The target is nucleoid-associated protein MHJ_0249 from Mycoplasmatota, possibly just one domain of it. The binder is an antibody Fv, numbered sequentially along each chain.

Target sequence: MNFQKLLKQAQKIQKDQKVKKNALAKMDFDFENQGISLTITGDFELKKIKISPILVDKDDIETLEDLLSITLNQALLKIKEENEKISDYPNQV

Starting design: VH: QVQLVQSGAEVKKPGASVKVSCKAFGYTFDEYNIHWVRQAPGQGLEWVGWIGPNPGVTNYAQKFQGRVTMTRDTSISTAYMELSRLRSDDTAVYYCARLDFDLFALDIWGQGTMVTVSS VL: DIQMTQSPSSVSASVGDRVTIACRASESARKILNWYQQRPGKAPQLLIYAASKLHSGVPSRFSGSGSGTDFTLTINSLQPEDFATYYCQQVFGPEWTFGGGTKLEIK

This is the structural model for those sequences.
Amino acid sequence: MNFQKLLKQAQKIQKDQKVKKNALAKMDFDFENQGISLTITGDFELKKIKISPILVDKDDIETLEDLLSITLNQALLKIKEENEKISDYPNQV
Amino acid sequence: QVQLVQSGAEVKKPGASVKVSCKAFGYTFDEYNIHWVRQAPGQGLEWVGWIGPNPGVTNYAQKFQGRVTMTRDTSISTAYMELSRLRSDDTAVYYCARLDFDLFALDIWGQGTMVTVSS
Amino acid sequence: DIQMTQSPSSVSASVGDRVTIACRASESARKILNWYQQRPGKAPQLLIYAASKLHSGVPSRFSGSGSGTDFTLTINSLQPEDFATYYCQQVFGPEWTFGGGTKLEIK
């Protein structure tokens, strides 16, 4: 008796998480940092990258590389955090 | 032609909230970030944050985290800034400005909205 | 945070003078620094971007220079319409910061 009720509750939690995961995977996330713009989906597909022309300088490649690294790492961390929120399941009796 | 038009002046009491609007004309609103910058009377410029063209993308100055919310409605080409739990030192002119990504600079500014917070 | 120290805070000059305004960053802003002009009672207007590039329509008497921590705005042959307050803005750091402003008064 109690097993059947717990199983149904577990199945609902799994369905709810799947719906949220599919919705997140379709979301576009925009990240911008000082002339770098990235659009990445919730399932980590890079859809768009833009670089401001002010960063294109053969005598200062380091600034471009630094800003790319910062922006990409911020984007990956944010999307990872959003995915981890879905993996948490609600407190149940 | 290309311009940003802001809502009118507001007078608020401490603890209240204010929501300022910024309507874009003459360009494709959906392609540009909107920044908010404030200026207290007789003082300099202070960056508040920005909202991107894609929904849910915002960046707030740490000083305003937890008190500021920026939103946009692309159907009417309008950005909003809401500041809550107002204090007397929030009295300022609040500007919206468009970021030109190619220049990486604020190239078009609204006329400003005076928000006065007084008891 | 990159703090911007702008000097002088005010200056009085005559028409035809050359005026130089300085901004110093607390840490490198690379070459990603903007200058704005604000006339009394008006919104700011972009003058210079990327430290040295003139925005469209800005008179050639304005020039910017510098990179790293030291930046300057120069106005050659000052005109009456140049009466305004000038702000630098760094946009390299995660939080954008303005200098304190320089009020230019024409004698």

The site spans strands, loops and helices. VH mainly covers the target's strands around Asp30, Glu32 and Lys50. VL meets loop residues Gln34 and Asp57 and a helical surface that mixes hydrophobic Ile54 and Leu67 with polar Thr63 and acidic Asp66. Below, binder residues carry a VH or VL label, and unlabelled residues belong to the target. Every structure and binding outcome here is computed, not measured.

## Variant 1: VL Lys31 to Val

VL Lys31, in CDR-L1, forms a salt bridge with Asp57. With valine in its place, predicted affinity falls. The variant has no reliable modelled pose, but a hydrophobic side chain plausibly makes a poor neighbour for a carboxylate.

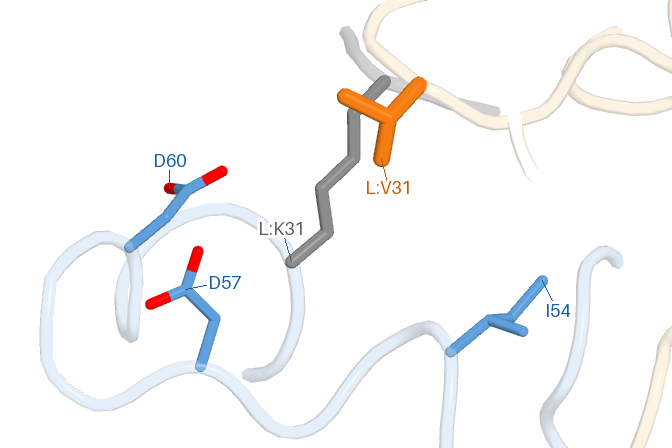
VL Lys31 (gray) to Val (orange), with target Ile54, Asp57 and Asp60 in blue. Each close-up shows one of several predicted models, with close polar atoms joined by dashes; the description keeps to bonds found in a majority of the models.

## Variant 2: VL Arg30 to Lys

VL Arg30, also in CDR-L1, lies against Thr63, hydrogen-bonds to it and pairs with Asp66. Mutation to lysine leaves predicted affinity about level, and the baseline stays.

Lysine keeps only the packing against Thr63. Elsewhere, VH Asp102 loses its hydrogen bond to Ser52, VH Phe104 leaves Glu32, and VL Tyr49 leaves Ile54. These contacts appear dispensable here.

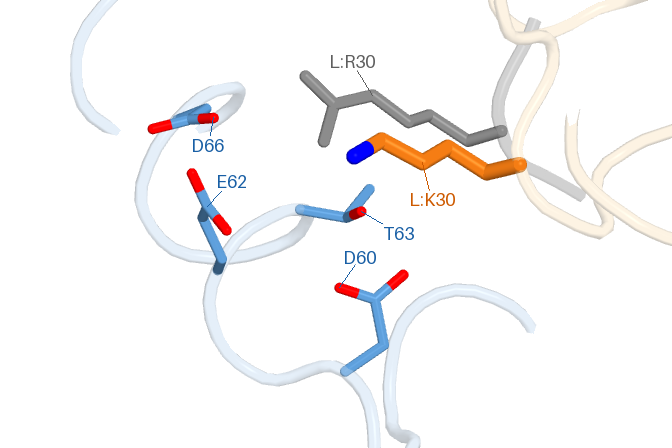
VL Arg30 to Lys, near target Thr63 and Asp66.

## Variant 3: VL Arg30 to His

Histidine now replaces the same arginine, the partner of Thr63 and Asp66. This variant is predicted to bind worse, and its placement on the target is uncertain. Since lysine is tolerated, the position may prefer a long, positive side chain near this acidic surface. Histidine is shorter and mostly neutral.

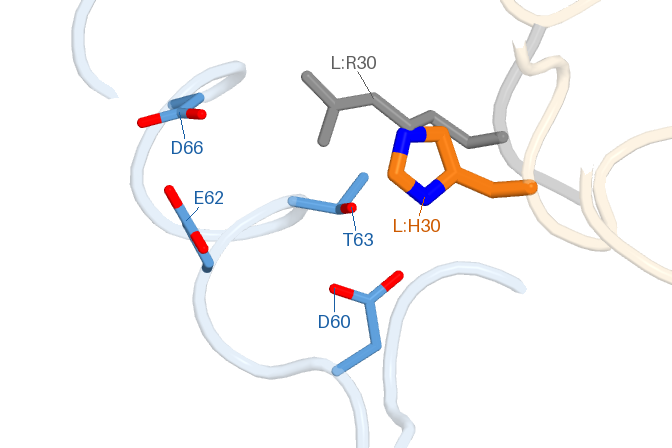
VL Arg30 to His, with target Glu62, Thr63 and Asp66.

## Variant 4: VL Ile32 to Phe

VL Ile32, in CDR-L1, only grazes Gln34, Ile54, Leu55, Thr63 and Leu67. Predicted affinity falls when it becomes phenylalanine. No dependable pose emerges, though a rigid ring may be too bulky for the space among these residues.

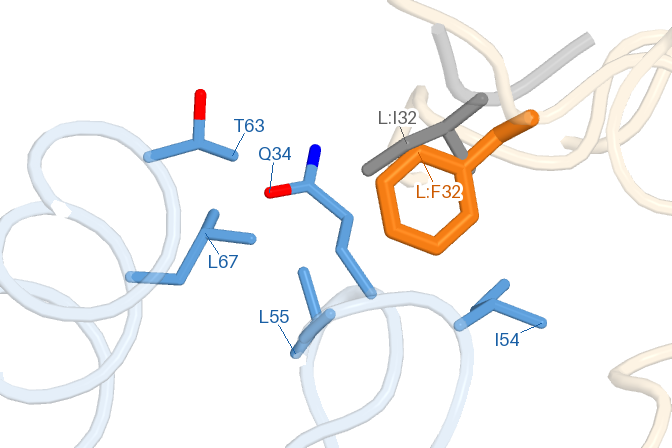
VL Ile32 to Phe, among target Ile54, Leu55 and Leu67.

## Variant 5: VL Ile32 to Tyr

The same isoleucine, loosely set beside Ile54 and Leu55, becomes tyrosine. Predicted affinity falls sharply, and the contacts cannot be assigned with confidence. Tyrosine probably shares phenylalanine's problem of size and adds a hydroxyl that is costly to bury.

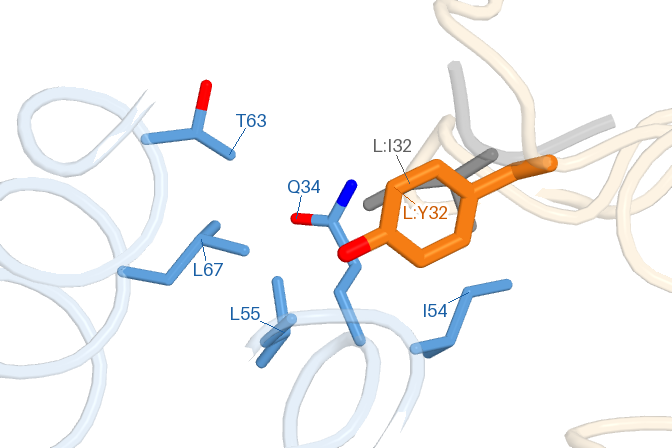
VL Ile32 to Tyr, with target Gln34, Ile54, Leu55 and Thr63.

## Variant 6: VH Asp102 to Asn

VH Asp102, in CDR-H3, rests on Pro53 and makes a backbone hydrogen bond to Ser52. The asparagine variant is predicted to bind about as well as the baseline and is not adopted. Both contacts persist, which suggests that neither needs the negative charge.

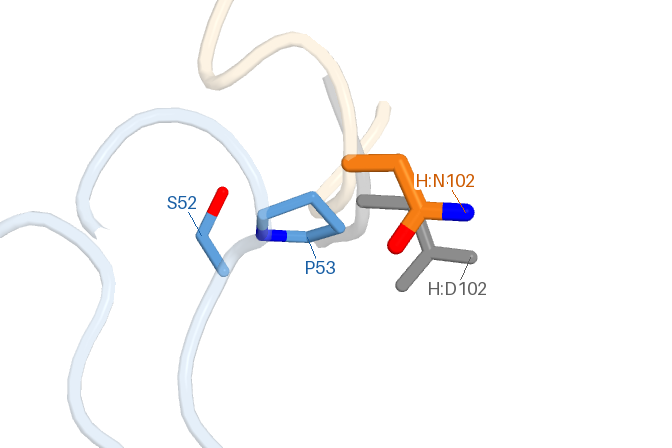
VH Asp102 to Asn, beside target Ser52 and Pro53.

## Variant 7: VL Lys31 to Gly

Glycine removes the VL Lys31 side chain that pairs with Asp57. The result is predicted to bind worse, with no trustworthy pose to inspect. Losing a polar side chain while making the loop more flexible is a possible cause.

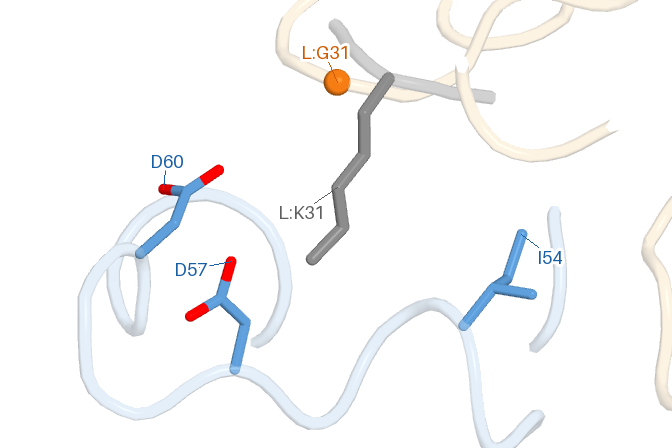
VL Lys31 to Gly, near target Asp57 and Asp60.

## Variant 8: VL Phe92 to Leu

VL Phe92, in CDR-L3, sits against Leu67. On mutation to leucine, predicted affinity falls. The modelled complex is too uncertain to show why, but hydrophobicity alone may not replace the ring's reach and flat face.

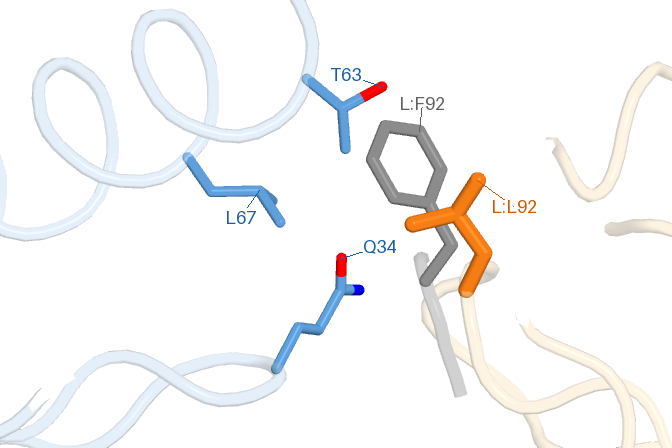
VL Phe92 to Leu, with target Gln34, Thr63 and Leu67.

## Variant 9: VL Ile32 to Leu

Leucine replaces VL Ile32, which makes only glancing contact with Ile54, Leu55 and their neighbours. Predicted affinity rises, and this variant becomes the baseline.

VL Leu32 packs against both Ile54 and Leu55. Moving the branch one carbon outward probably fits this hydrophobic patch without the bulk of a ring. The gain comes even though VH Val57 loses contact with Asp30, and VH Phe101 and VH Phe104 with Glu32.

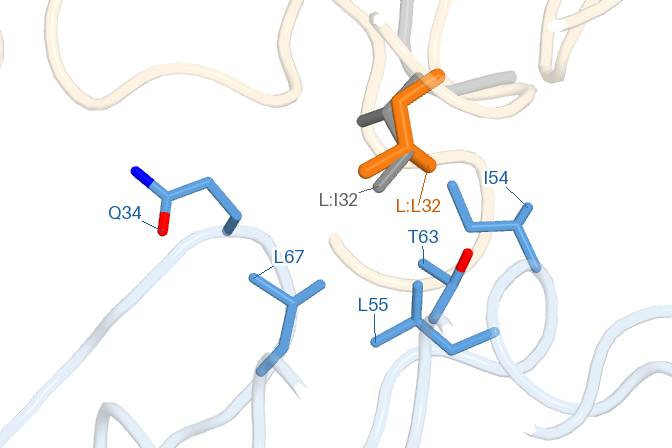
VL Ile32 to Leu, beside target Ile54 and Leu55.

## Variant 10: VL Lys31 to Leu

In the new baseline, VL Lys31 hydrogen-bonds to the backbone of Ile54. With leucine there, the design is predicted to bind worse.

Leucine merely brushes Asp57 and Asp60, and VH Trp50 loses its contact with Glu32. Like valine, leucine offers no side-chain hydrogen bond and seems ill suited to this acidic spot.

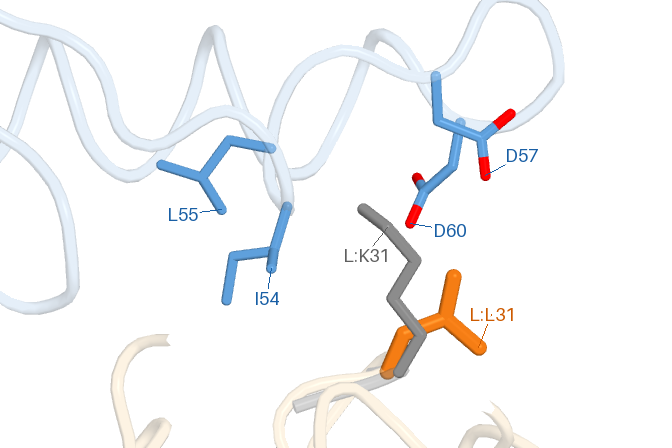
VL Lys31 to Leu, with target Ile54, Asp57 and Asp60.

## Variant 11: VL Phe92 to Gly

This mutation strips away the VL Phe92 ring that covers Leu67. Predicted affinity falls.

The glycine makes a backbone hydrogen bond to Gln34, but VL Gly93 loses its own. VL Leu32 also parts from Leu55, while VH Phe101 regains Glu32. One hydrogen bond is thus traded for another, and the lost hydrophobic packing likely explains the decline.

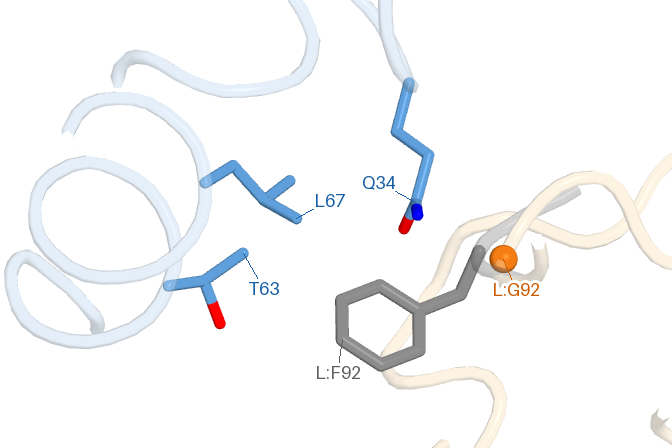
VL Phe92 to Gly, near target Gln34 and Leu67.

## Variant 12: VH Thr58 to Leu

VH Thr58, in CDR-H2, has no lasting contact with the target. The leucine variant is predicted to bind better, so the mutation joins VL Leu32 in the baseline.

Leucine makes no consistent contact either, so the interface does not explain the gain. An indirect effect on the loop is possible.

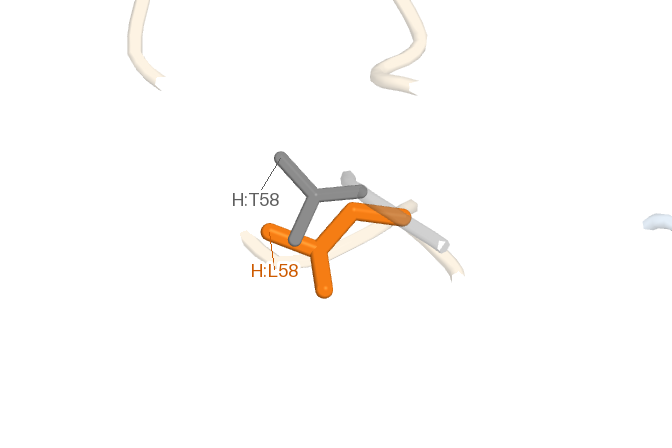
VH Thr58 to Leu, with no target residue near enough to draw.

## Variant 13: VL Lys31 to Arg

VL Lys31, which pairs with Asp57 in this baseline, becomes arginine. Predicted affinity hardly moves, and lysine stays. Arginine only skims Asp57, suggesting that a polar side chain can serve without a firm salt bridge.

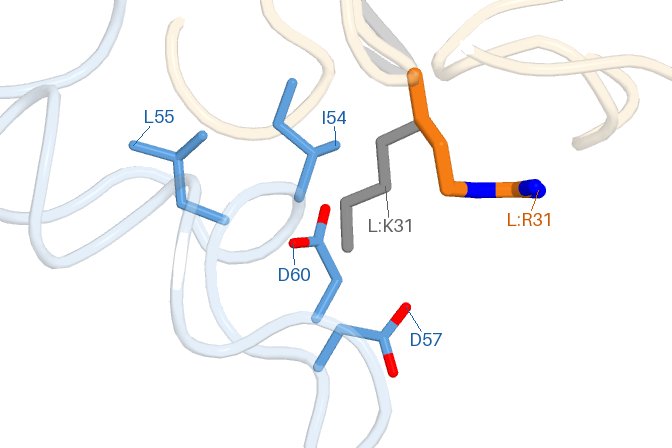
VL Lys31 to Arg, with target Ile54, Asp57 and Asp60.

## Variant 14: VH Phe101 to Val

VH Phe101, in CDR-H3, spreads over Gly35, Ser37, Lys50, Ile51 and Ser52 and makes a backbone hydrogen bond to Ser52. Substituting valine lowers predicted affinity.

The hydrogen bond survives, but valine packs only against Ser52. VL Leu32 loses Ile54, while VL Phe92 picks up Thr63. Valine is probably too small to cover the strand surface.

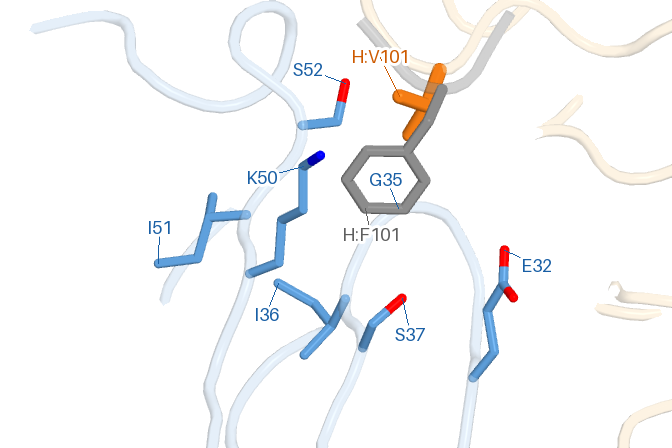
VH Phe101 to Val, with target Gly35, Ser37, Lys50, Ile51 and Ser52.

## Variant 15: VL Lys31 to Ser

Serine takes the place of VL Lys31, the salt-bridge partner of Asp57. Predicted affinity is essentially unchanged, and the baseline keeps lysine.

Serine makes no persistent target contact, so the salt bridge appears optional, at least in this baseline. Taken with valine, glycine, leucine and arginine, the result suggests that polarity matters more here than charge.

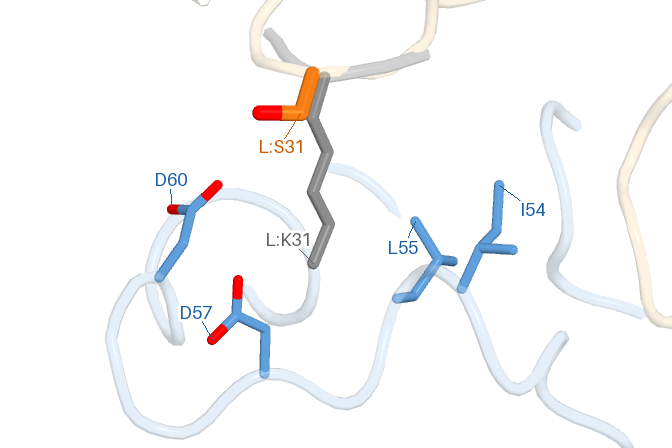
VL Lys31 to Ser, near target Asp57 and Asp60.

## Variant 16: VH Asn33 to Ser

VH Asn33, in CDR-H1, hydrogen-bonds to Glu32. The serine variant is predicted to bind about equally well and is not carried forward. Serine no longer holds the target, but VH Asn54 gains a hydrogen bond to Glu32, which may compensate.

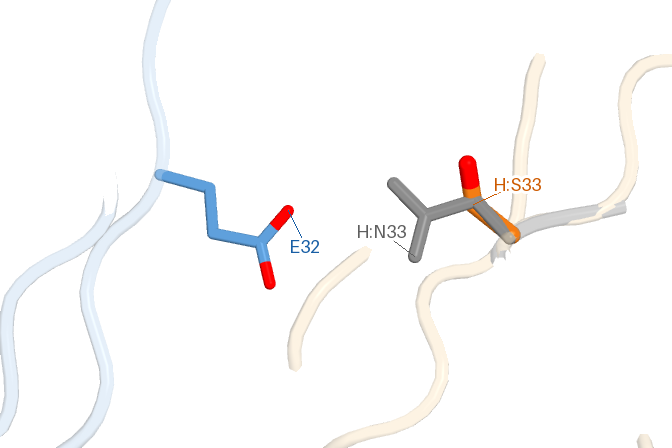
VH Asn33 to Ser, with target Glu32.

## Variant 17: VL Gly93 to Ser

VL Gly93, in CDR-L3, makes a backbone hydrogen bond to Gln34. With serine, predicted affinity rises, and the mutation is kept.

The bond remains, VL Val91 adds another backbone hydrogen bond to Gln34, and VL Pro94 now packs against that residue. Serine is less flexible than glycine and may settle the loop into a shape that fits around Gln34.

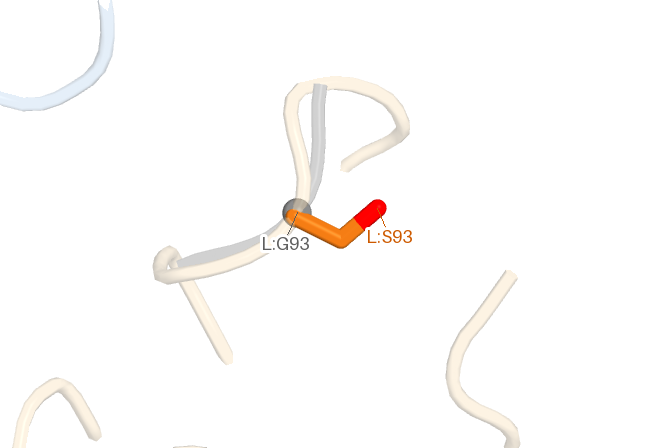
A close-up of VL Gly93 to Ser, with no target residue drawn.

## What this target wants

The best design is variant 17, which combines VL Ile32 to Leu, VH Thr58 to Leu and VL Gly93 to Ser. It is predicted to bind far better than the start, although confidence in its modelled interface is moderate.

Final design: VH: QVQLVQSGAEVKKPGASVKVSCKAFGYTFDEYNIHWVRQAPGQGLEWVGWIGPNPGVLNYAQKFQGRVTMTRDTSISTAYMELSRLRSDDTAVYYCARLDFDLFALDIWGQGTMVTVSS VL: DIQMTQSPSSVSASVGDRVTIACRASESARKLLNWYQQRPGKAPQLLIYAASKLHSGVPSRFSGSGSGTDFTLTINSLQPEDFATYYCQQVFSPEWTFGGGTKLEIK

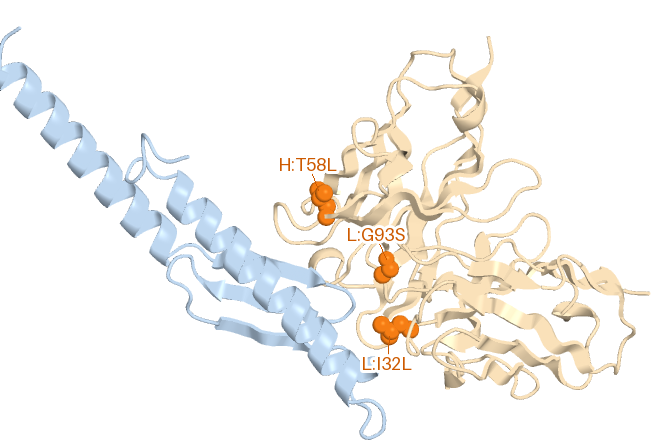
The final complex, with the target pale blue, the binder pale orange and the mutated side chains as orange spheres.

The predictions favor well-fitted hydrophobic contacts at the heart of the interface: phenylalanine at VH 101 across the strands, phenylalanine at VL 92 against Leu67, and leucine at VL 32 against Ile54 and Leu55. They also favor serine at VL 93, where the CDR-L3 backbone engages Gln34, and leucine at VH 58, for reasons the contacts leave open.

Near the target's acidic residues, the kind of side chain seems to count for more than any single bond. VL 30 suits a long, positive residue and VL 31 a polar one, while VH 33 and VH 102 tolerate conservative polar changes. The predictions argue against aromatic rings at VL 32, smaller side chains at VH 101 or VL 92, histidine at VL 30, and glycine or hydrophobic residues at VL 31.